Designing a minibinder for a META domain protein

The surface this binder covers is an exposed strand, the loop that follows it and a nearby patch of helix on a META domain-containing protein from Sphingomonadales. The binder, 93 residues long, pairs its first strand with the target's strand and lays its second helix across the loop and the patch beyond. All structures and changes in binding described here are predicted, not measured.

The target sequence: MRRAPPTLAVLLAPLLAVACTTPTPPVAGPSPGGPPLLGTEWRLVEFESSKDAIGTVRPGPDEVWTLRLDPDGSAAMGLFCNRGFGSWTSPDSRSARGSLEIKATGSSMAACPVGTITRLPADFAHIRSFVIADGRLHLNLMMDGGNYVWAPTH

The starting binder: PKKLYLTFFMSDDLEENANLFLEQARDALDKLENSGEKNSDEFDQLIKILQQFINALEIKEEDDPEKSKEIQKFIKKAKEIKEEAKELKKRKQ

Here is the predicted structure of the unmutated complex.
């Protein structure tokens, strides 16, 4: 004395979608200079000092420094065993080069091992320009302070 | 072993942010002092964290000598807490 629920008639609606036949925008080709500035997680390769006595300084094998600049204006940093955060501004953020300023606004402070990179947390505020070339990001410091070279982590 | 974790905010007000860090360091030291355990690793972590803070302020002083007086005030306070932590660590051994 249980009736199955009434089977609803299958409504055959005509599948005439009025397709908007707008042309698909061209797919951007690969960037010849490397990944875009924004959204890429960059890992520090080296610091190139303008002072000959210092020369080139590289992080050690377990010493990882990272930077990611997000389209919403936020910046995320890996600071060896610590994490940092902040903001950035650039009128050239979609280009392969131009102006860049970063403001680090805070970080964790856990006890990290001693690393070879000692100035980067302070030097974020001294960045003035960027160049993306040959798959690498170059961040140049004001006042001939040198530059930081980064590769994508992928 | 417990990981000691503090935060430092570098936003617009050095005095507010340095004082907030130093409050955290003082609070961590007070908790270690009042613990019944040796906590040698946690004392070592706090001492390293305070040294990292001092180093960061010394770099900032190099970059902004106009603020040297203010920065040296905070370096002095951090050094005092660091030395107190070393003494307390010794007493608990």
């Amino acid at each position: 004395m249980r009736r199955a629920p009434p089977t609803l008639a299958v409504l055959l609606a005509p599948l005439l979608a009025v397709a908007c036949t707008t042309p698909t925008p061209p797919v951007a080709g690969p960037s010849p200079g490397g990944p875009p500035l924004l959204g890429t997680e960059w890992r520090l390769v080296e610091f190139e000092s303008s002072k000959d006595a210092i020369g080139t300084v590289r992080p050690g094998p377990d010493e990882v420094w990272t930077l990611r600049l997000d389209p919403d204006g936020s910046a995320a940093m890996g600071l060896f065993c610590n994490r940092g955060f902040g903001s950035w501004t650039s009128p050239d953020s979609r280009s392969a080069r131009g102006s860049l300023e970063i403001k680090a606004t805070g970080s964790s402070m856990a006890a990290c091992p001693v690393g070879t990179i000692t100035r980067l947390p302070a030097d974020f505020a001294h960045i003035r320009s960027f160049v993306i070339a040959d798959g690498r990001l170059h961040l140049n410091l004001m006042m001939d302070g040198g530059n930081y070279v980064w590769a994508p982590t992928h | 072993p417990k990981k000691l974790y503090l935060t430092f905010f570098m936003s617009d007000d050095l005095e507010e942010n340095a004082n907030l860090f130093l409050e955290q360091a003082r609070d961590a030291l007070d908790k270690l002092e009042n613990s019944g355990e040796k906590n040698s690793d946690e004392f070592d972590q706090l001492i390293k964290i305070l040294q990292q803070f001092i180093n960061a302020l010394e770099i900032k002083e190099e970059d902004d000598p106009e603020k040297s007086k203010e920065i040296q005030k905070f370096i002095k306070k951090a050094k005092e807490i660091k030395e107190e932590a070393k003494e307390l660590k010794k007493r608990k051994q």

Each variant is built from and compared with the template, the best design so far, which is initially the starting binder. All substitutions are in the binder.

The first variant changes K to Q at position 48, in the second helix, where the lysine rests against target A111. Due to this substitution, the predicted interaction is undermined, and the template stays. Glutamine still meets A111, but contacts shift elsewhere. Binder K3 and Y5 gain hydrogen bonds, while binder Q52 loses its bond to the backbone of target C112 and binder D63 its salt bridge to target R119. The losses may outweigh the gains.

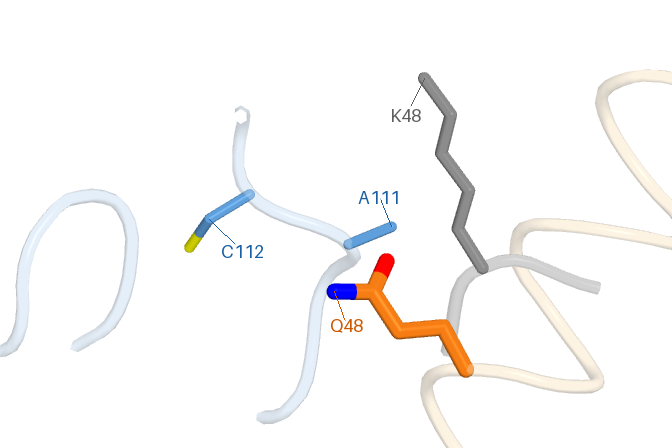
K to Q at position 48, with the old side chain in gray, the new one in orange and target A111 and C112 in blue. Dashes in these pictures mark polar contacts in a single prediction; only those that persist from model to model count as bonds in the text.

I to V at position 49 shortens a helix side chain that lies against target M109, A110 and A111. This variant's predicted binding is far weaker than the template's, and no reliable complex emerges. Valine is just one carbon smaller, which suggests that a close fit matters here.

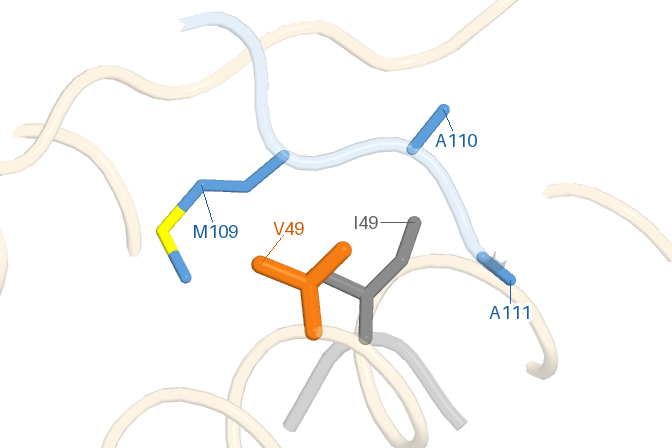
I to V at position 49, beside target M109, A110 and A111.

I to M at position 49 replaces the same isoleucine, over target M109 to A111, with a longer, unbranched chain. In this variant, the modelled interaction is greatly weakened, and the binder's placement is uncertain. Both replacements are hydrophobic, so the site probably depends on isoleucine's shape as well as its greasiness.

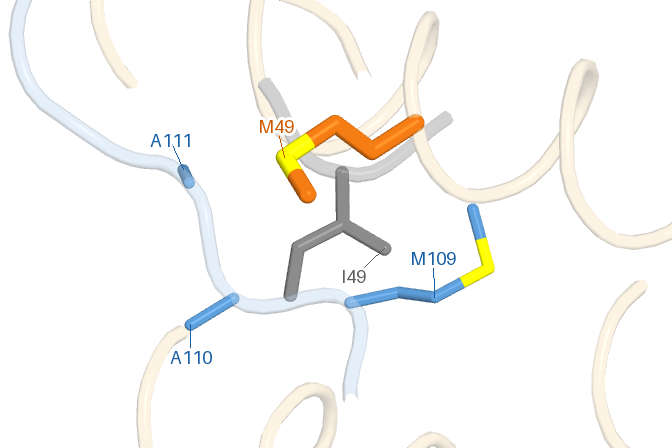
I to M at position 49, beside target M109, A110 and A111.

K to G at position 2 alters a loop residue with no lasting target contact. Due to the glycine, the predicted interaction is severely undermined, leaving no dependable binding mode. The contacts do not explain this, though glycine could loosen the backbone leading into the first strand.

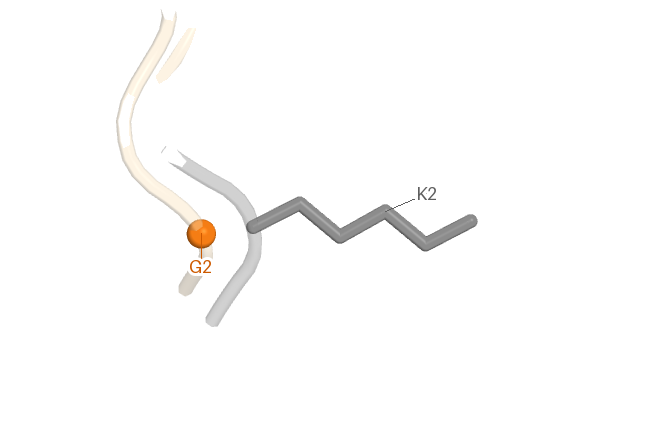
K to G at position 2, with no target residue near enough to draw.

K to Y at position 48 puts an aromatic ring where lysine meets target A111. Binding is predicted to be much weaker than the template's, with no clear docking position. Both glutamine and tyrosine fall short, so lysine's charge or its long, flexible reach may be what suits this spot.

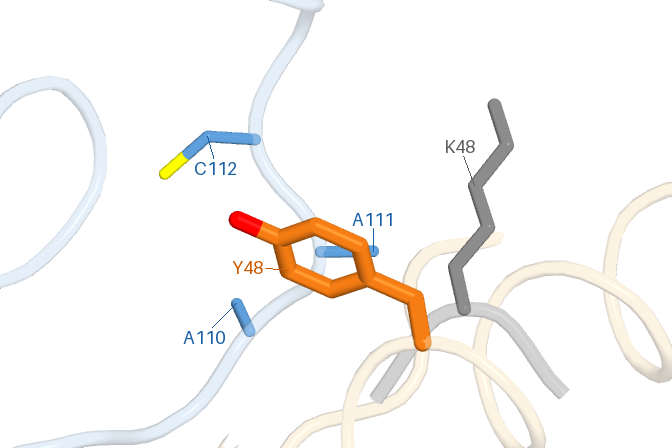
K to Y at position 48, near target A110, A111 and C112.

The next variant combines L to R at position 6 with F to L at position 9, both in the first strand. Binder L6 forms a backbone hydrogen bond with target M109, and binder F9 leans on target F85. In this variant, the computed interaction is sharply weakened, and the complex is poorly defined. Either substitution could be responsible.

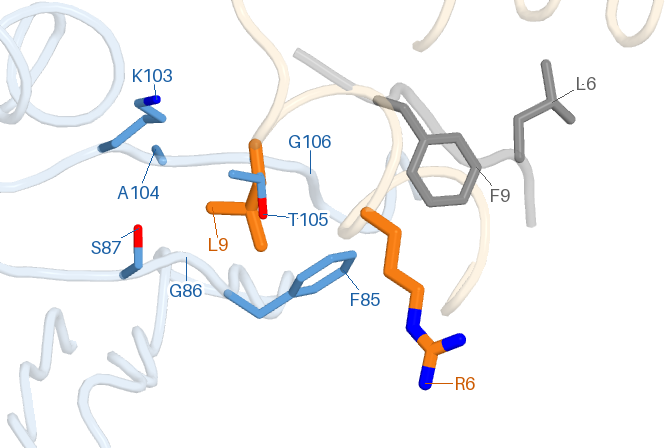
L to R at position 6 and F to L at position 9, overlaid on the template's pose, with target F85 to S87 and K103 to G106.

L to E at position 6 changes only the leucine whose backbone pairs with target M109. Due to this substitution, the predicted interaction is badly undermined, and the binder cannot be placed reliably. Glutamate could make the same backbone bond, so the side chain is the likely cause. Leucine may help hold the strand in position in a way a charged residue cannot.

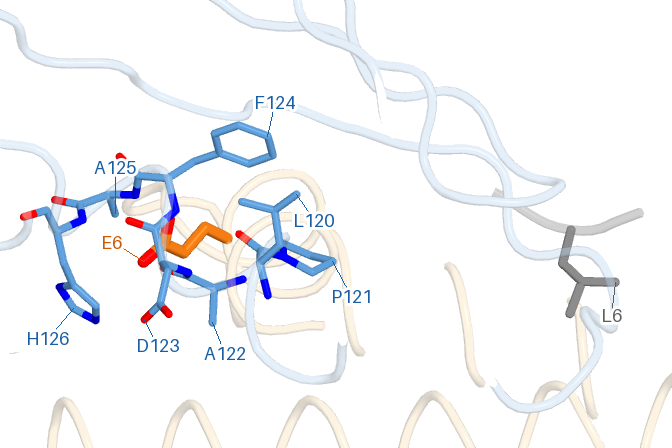
L to E at position 6, overlaid on the template's pose, with target L120 to H126.

D to V at position 63 replaces a helix residue that forms a salt bridge with target R119 and a hydrogen bond with target H126. This variant is expected to bind far more weakly than the template, and it has no convincing docked structure. Valine can supply neither polar interaction, which plausibly accounts for the drop.

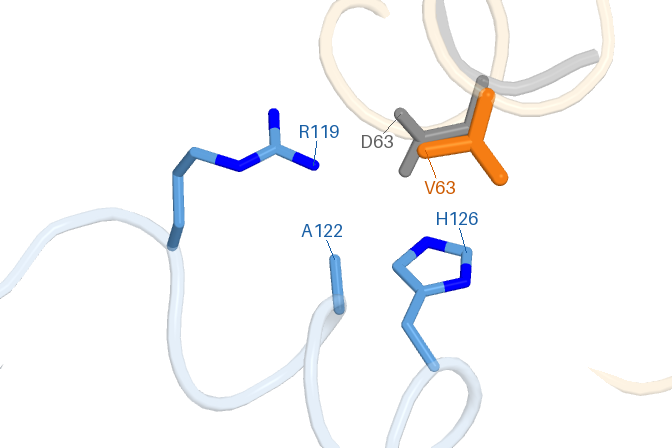
D to V at position 63, overlaid on the template's pose, with target R119, A122 and H126.

F to N at position 9 comes together with Q to L at position 45. The phenylalanine contacts target F85, and the glutamine, in the second helix, contacts target A111. Here the modelled interaction is greatly weakened. With no trustworthy complex to inspect, the effects of a more polar strand and a greasier helix cannot be separated.

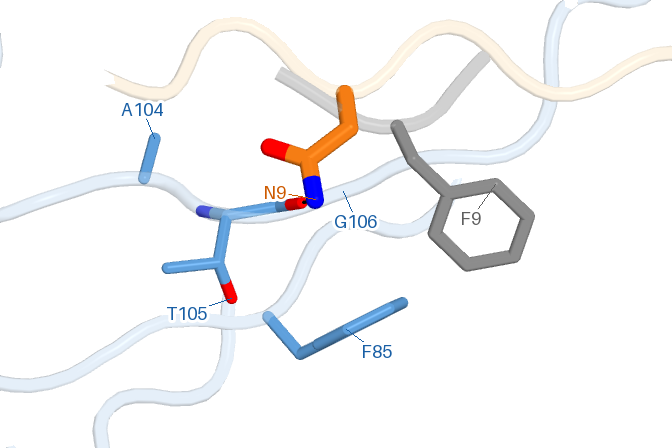
F to N at position 9, near target F85, A104, T105 and G106.

F to T at position 9, on its own, trades the ring against target F85 for a small polar side chain. With this substitution, the predicted interaction is essentially undisturbed, and the template stays. Threonine only grazes target T105 and G106, and binder D12 loses its salt bridge to target K103. The ring appears dispensable here, perhaps because threonine's preference for strands compensates.

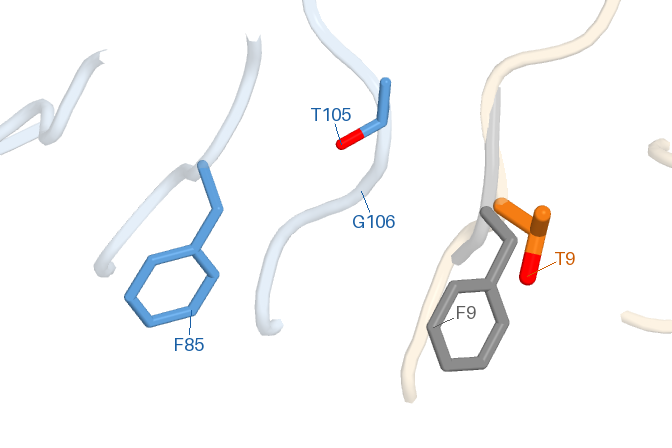
F to T at position 9, near target F85, T105 and G106.

Another variant joins Y to T at position 5 with F to L at position 9. The tyrosine, in the loop before the strand, brushes target S108 and M109, while the phenylalanine sits against target F85. Predicted binding is far weaker than the template's, with no settled arrangement. Both variants carrying leucine at position 9 fare poorly, but neither tests it alone.

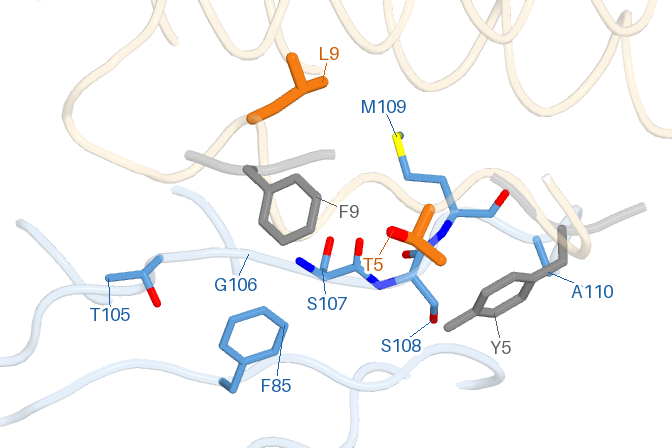
Y to T at position 5 and F to L at position 9, overlaid on the template's pose, with target F85 and T105 to A110.

T to F at position 7 enlarges a strand residue that only skims target S107, S108 and M109. In this variant, the predicted interaction is strengthened, and it becomes the template. The ring lies against target S107 and S108, and binder M10 gains contact with target A104. Small serines probably leave room for a broad side chain to cover the paired strands.

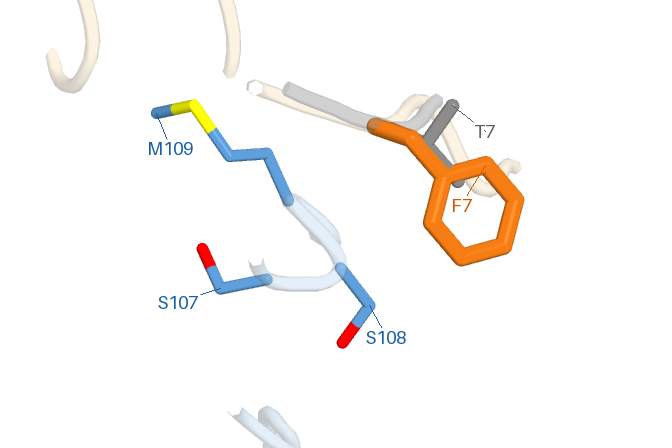
T to F at position 7, beside target S107, S108 and M109.

F to V at position 8 shrinks a strand residue that shares a backbone hydrogen bond with target S107 and presses on target M109. Due to the valine, the computed interaction is severely undermined, and the docking becomes uncertain. This particular template may rely on the ring's packing around M109.

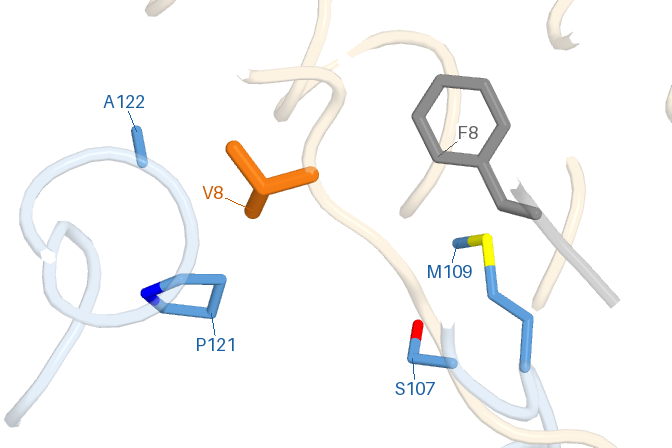
F to V at position 8, overlaid on the template's pose, with target S107, M109, P121 and A122.

K to I at position 3 is paired with F to I at position 7. The loop lysine lightly touches target A110 and A111, and the phenylalanine covers target S107 and S108. This variant's modelled binding is weaker than the template's. Binder I3 has no persistent target contact, and I7 packs against S108 alone. Reduced coverage is a plausible cause, though either substitution may contribute.

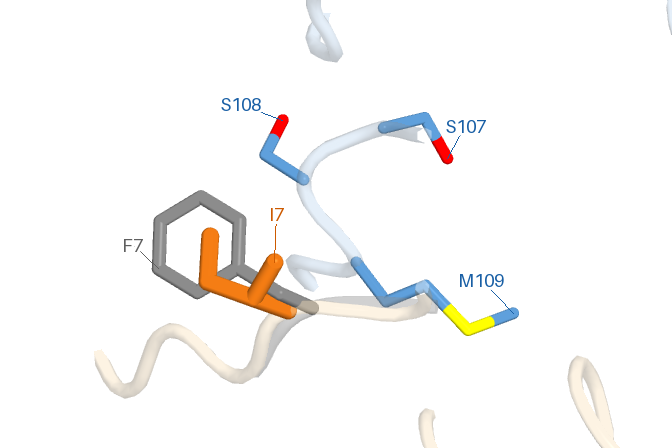
F to I at position 7, beside target S107, S108 and M109.

F to I at position 9 exchanges the ring on target F85 for a branched hydrophobic chain. In this variant, the predicted interaction is weakened. Isoleucine scarcely reaches target F85, T105 and G106, although binder F7 now meets F85. Threonine gives up the same ring without cost on the earlier template, so lost packing alone does not explain the result.

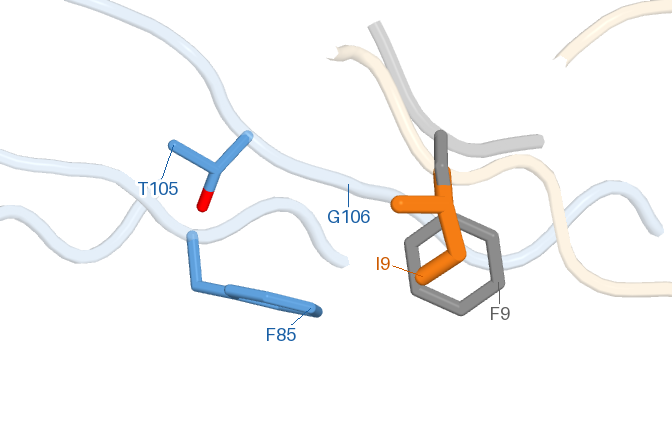
F to I at position 9, near target F85, T105 and G106.

F to G at position 7 accompanies F to Y at position 53. In the template, binder F7 rests on target S107 and S108, while F53, in the second helix, makes glancing contact with target M109. Due to the pair, the predicted interaction is heavily undermined, with no credible complex. Glycine removes the ring and may destabilize the strand, but the added hydroxyl at position 53 could also matter.

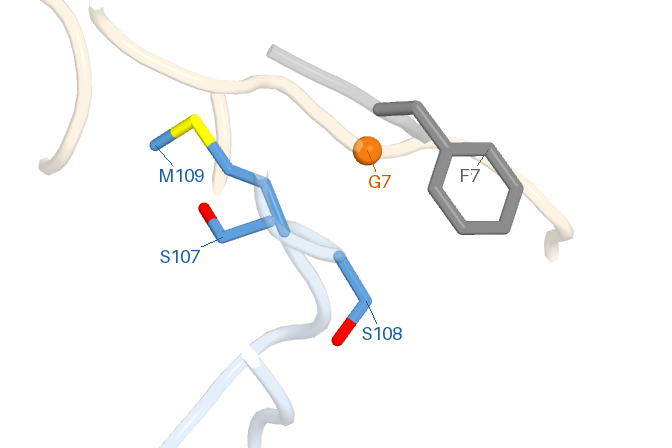
F to G at position 7, overlaid on the template's pose, with target S107, S108 and M109.

Y to E at position 5 comes with L to I at position 88. The tyrosine now lies against target A110, while the leucine, in the third helix, has no regular target contact. This variant's predicted binding is stronger than the template's, and both substitutions are carried forward. Binder E5 forms a salt bridge with target R83 and contacts target S108 and A110, while binder I88 stays out of the interface. The charge pairing is the likelier explanation, though it is not tested alone.

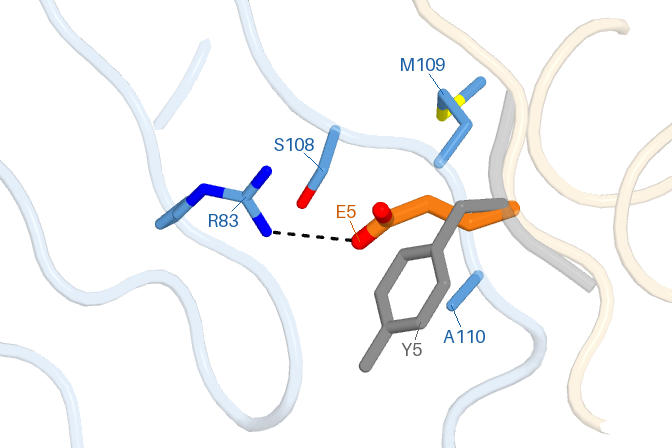
Y to E at position 5, with target R83, S108, M109 and A110.

On this template, F to V at position 8 replaces the phenylalanine that bonds to the backbone of target S107 and leans on target M109. In this variant, the predicted interaction is strengthened, and it becomes the template. Valine keeps both contacts, while binder F9 no longer packs against target F85. The same substitution is strongly disfavored before binder E5 and I88 are present. Perhaps the new salt bridge steadies the strand enough for a smaller, strand-favoring residue to help, but the contacts do not settle this.

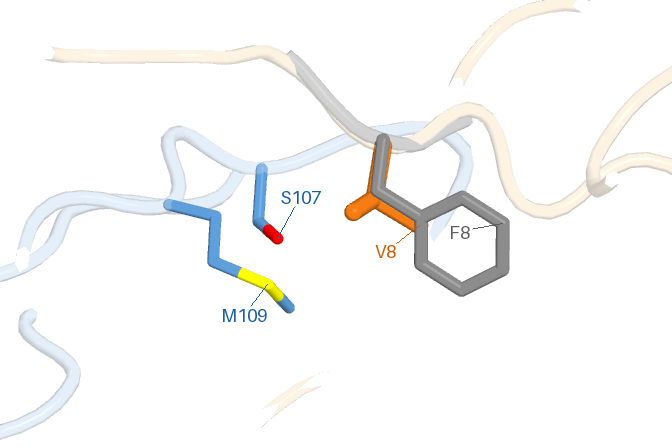
F to V at position 8, beside target S107 and M109.

That variant is the best overall, with predicted binding far better than the start's. It carries Y to E at position 5, T to F at position 7, F to V at position 8 and L to I at position 88.

The final binder: PKKLELFVFMSDDLEENANLFLEQARDALDKLENSGEKNSDEFDQLIKILQQFINALEIKEEDDPEKSKEIQKFIKKAKEIKEEAKEIKKRKQ

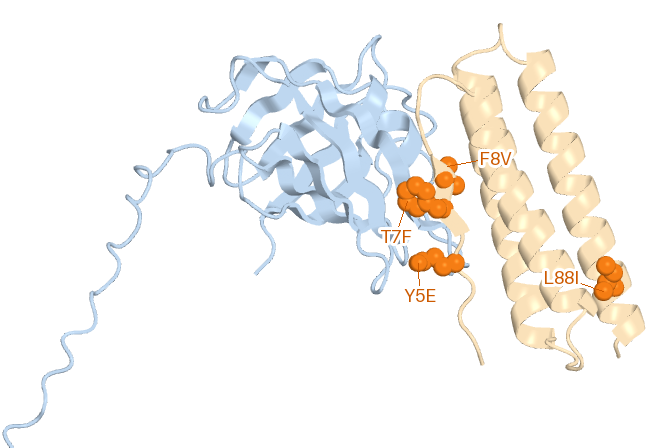
The final complex, with the target in pale blue, the binder in pale orange and side chains that differ from the start as orange spheres.

Against this target, the predictions favor a binder strand whose positions 6, 8 and 10 pair through the backbone with target M109, S107 and T105. Along it they prefer leucine at position 6, a broad aromatic ring at position 7 over target S108, and probably an acid at position 5 facing target R83. Position 8 supplies a hydrophobic side chain against target M109, with valine favored only once binder E5 and I88 are in place. Position 9 keeps phenylalanine, though threonine is tolerated in the starting design.

On the binder's second helix, the predictions favor lysine at position 48, isoleucine at position 49 fitted against target M109 to A111, and aspartate at position 63 beside target R119 and H126. Binder Q52, bonded to the target loop's backbone, and binder E62, paired with target R119, also carry the modelled interface but are never varied. The substitutions to avoid are glycine at position 2, glutamate at 6, isoleucine at 9, glutamine or tyrosine at 48, valine at 63, and even the conservative valine or methionine at 49.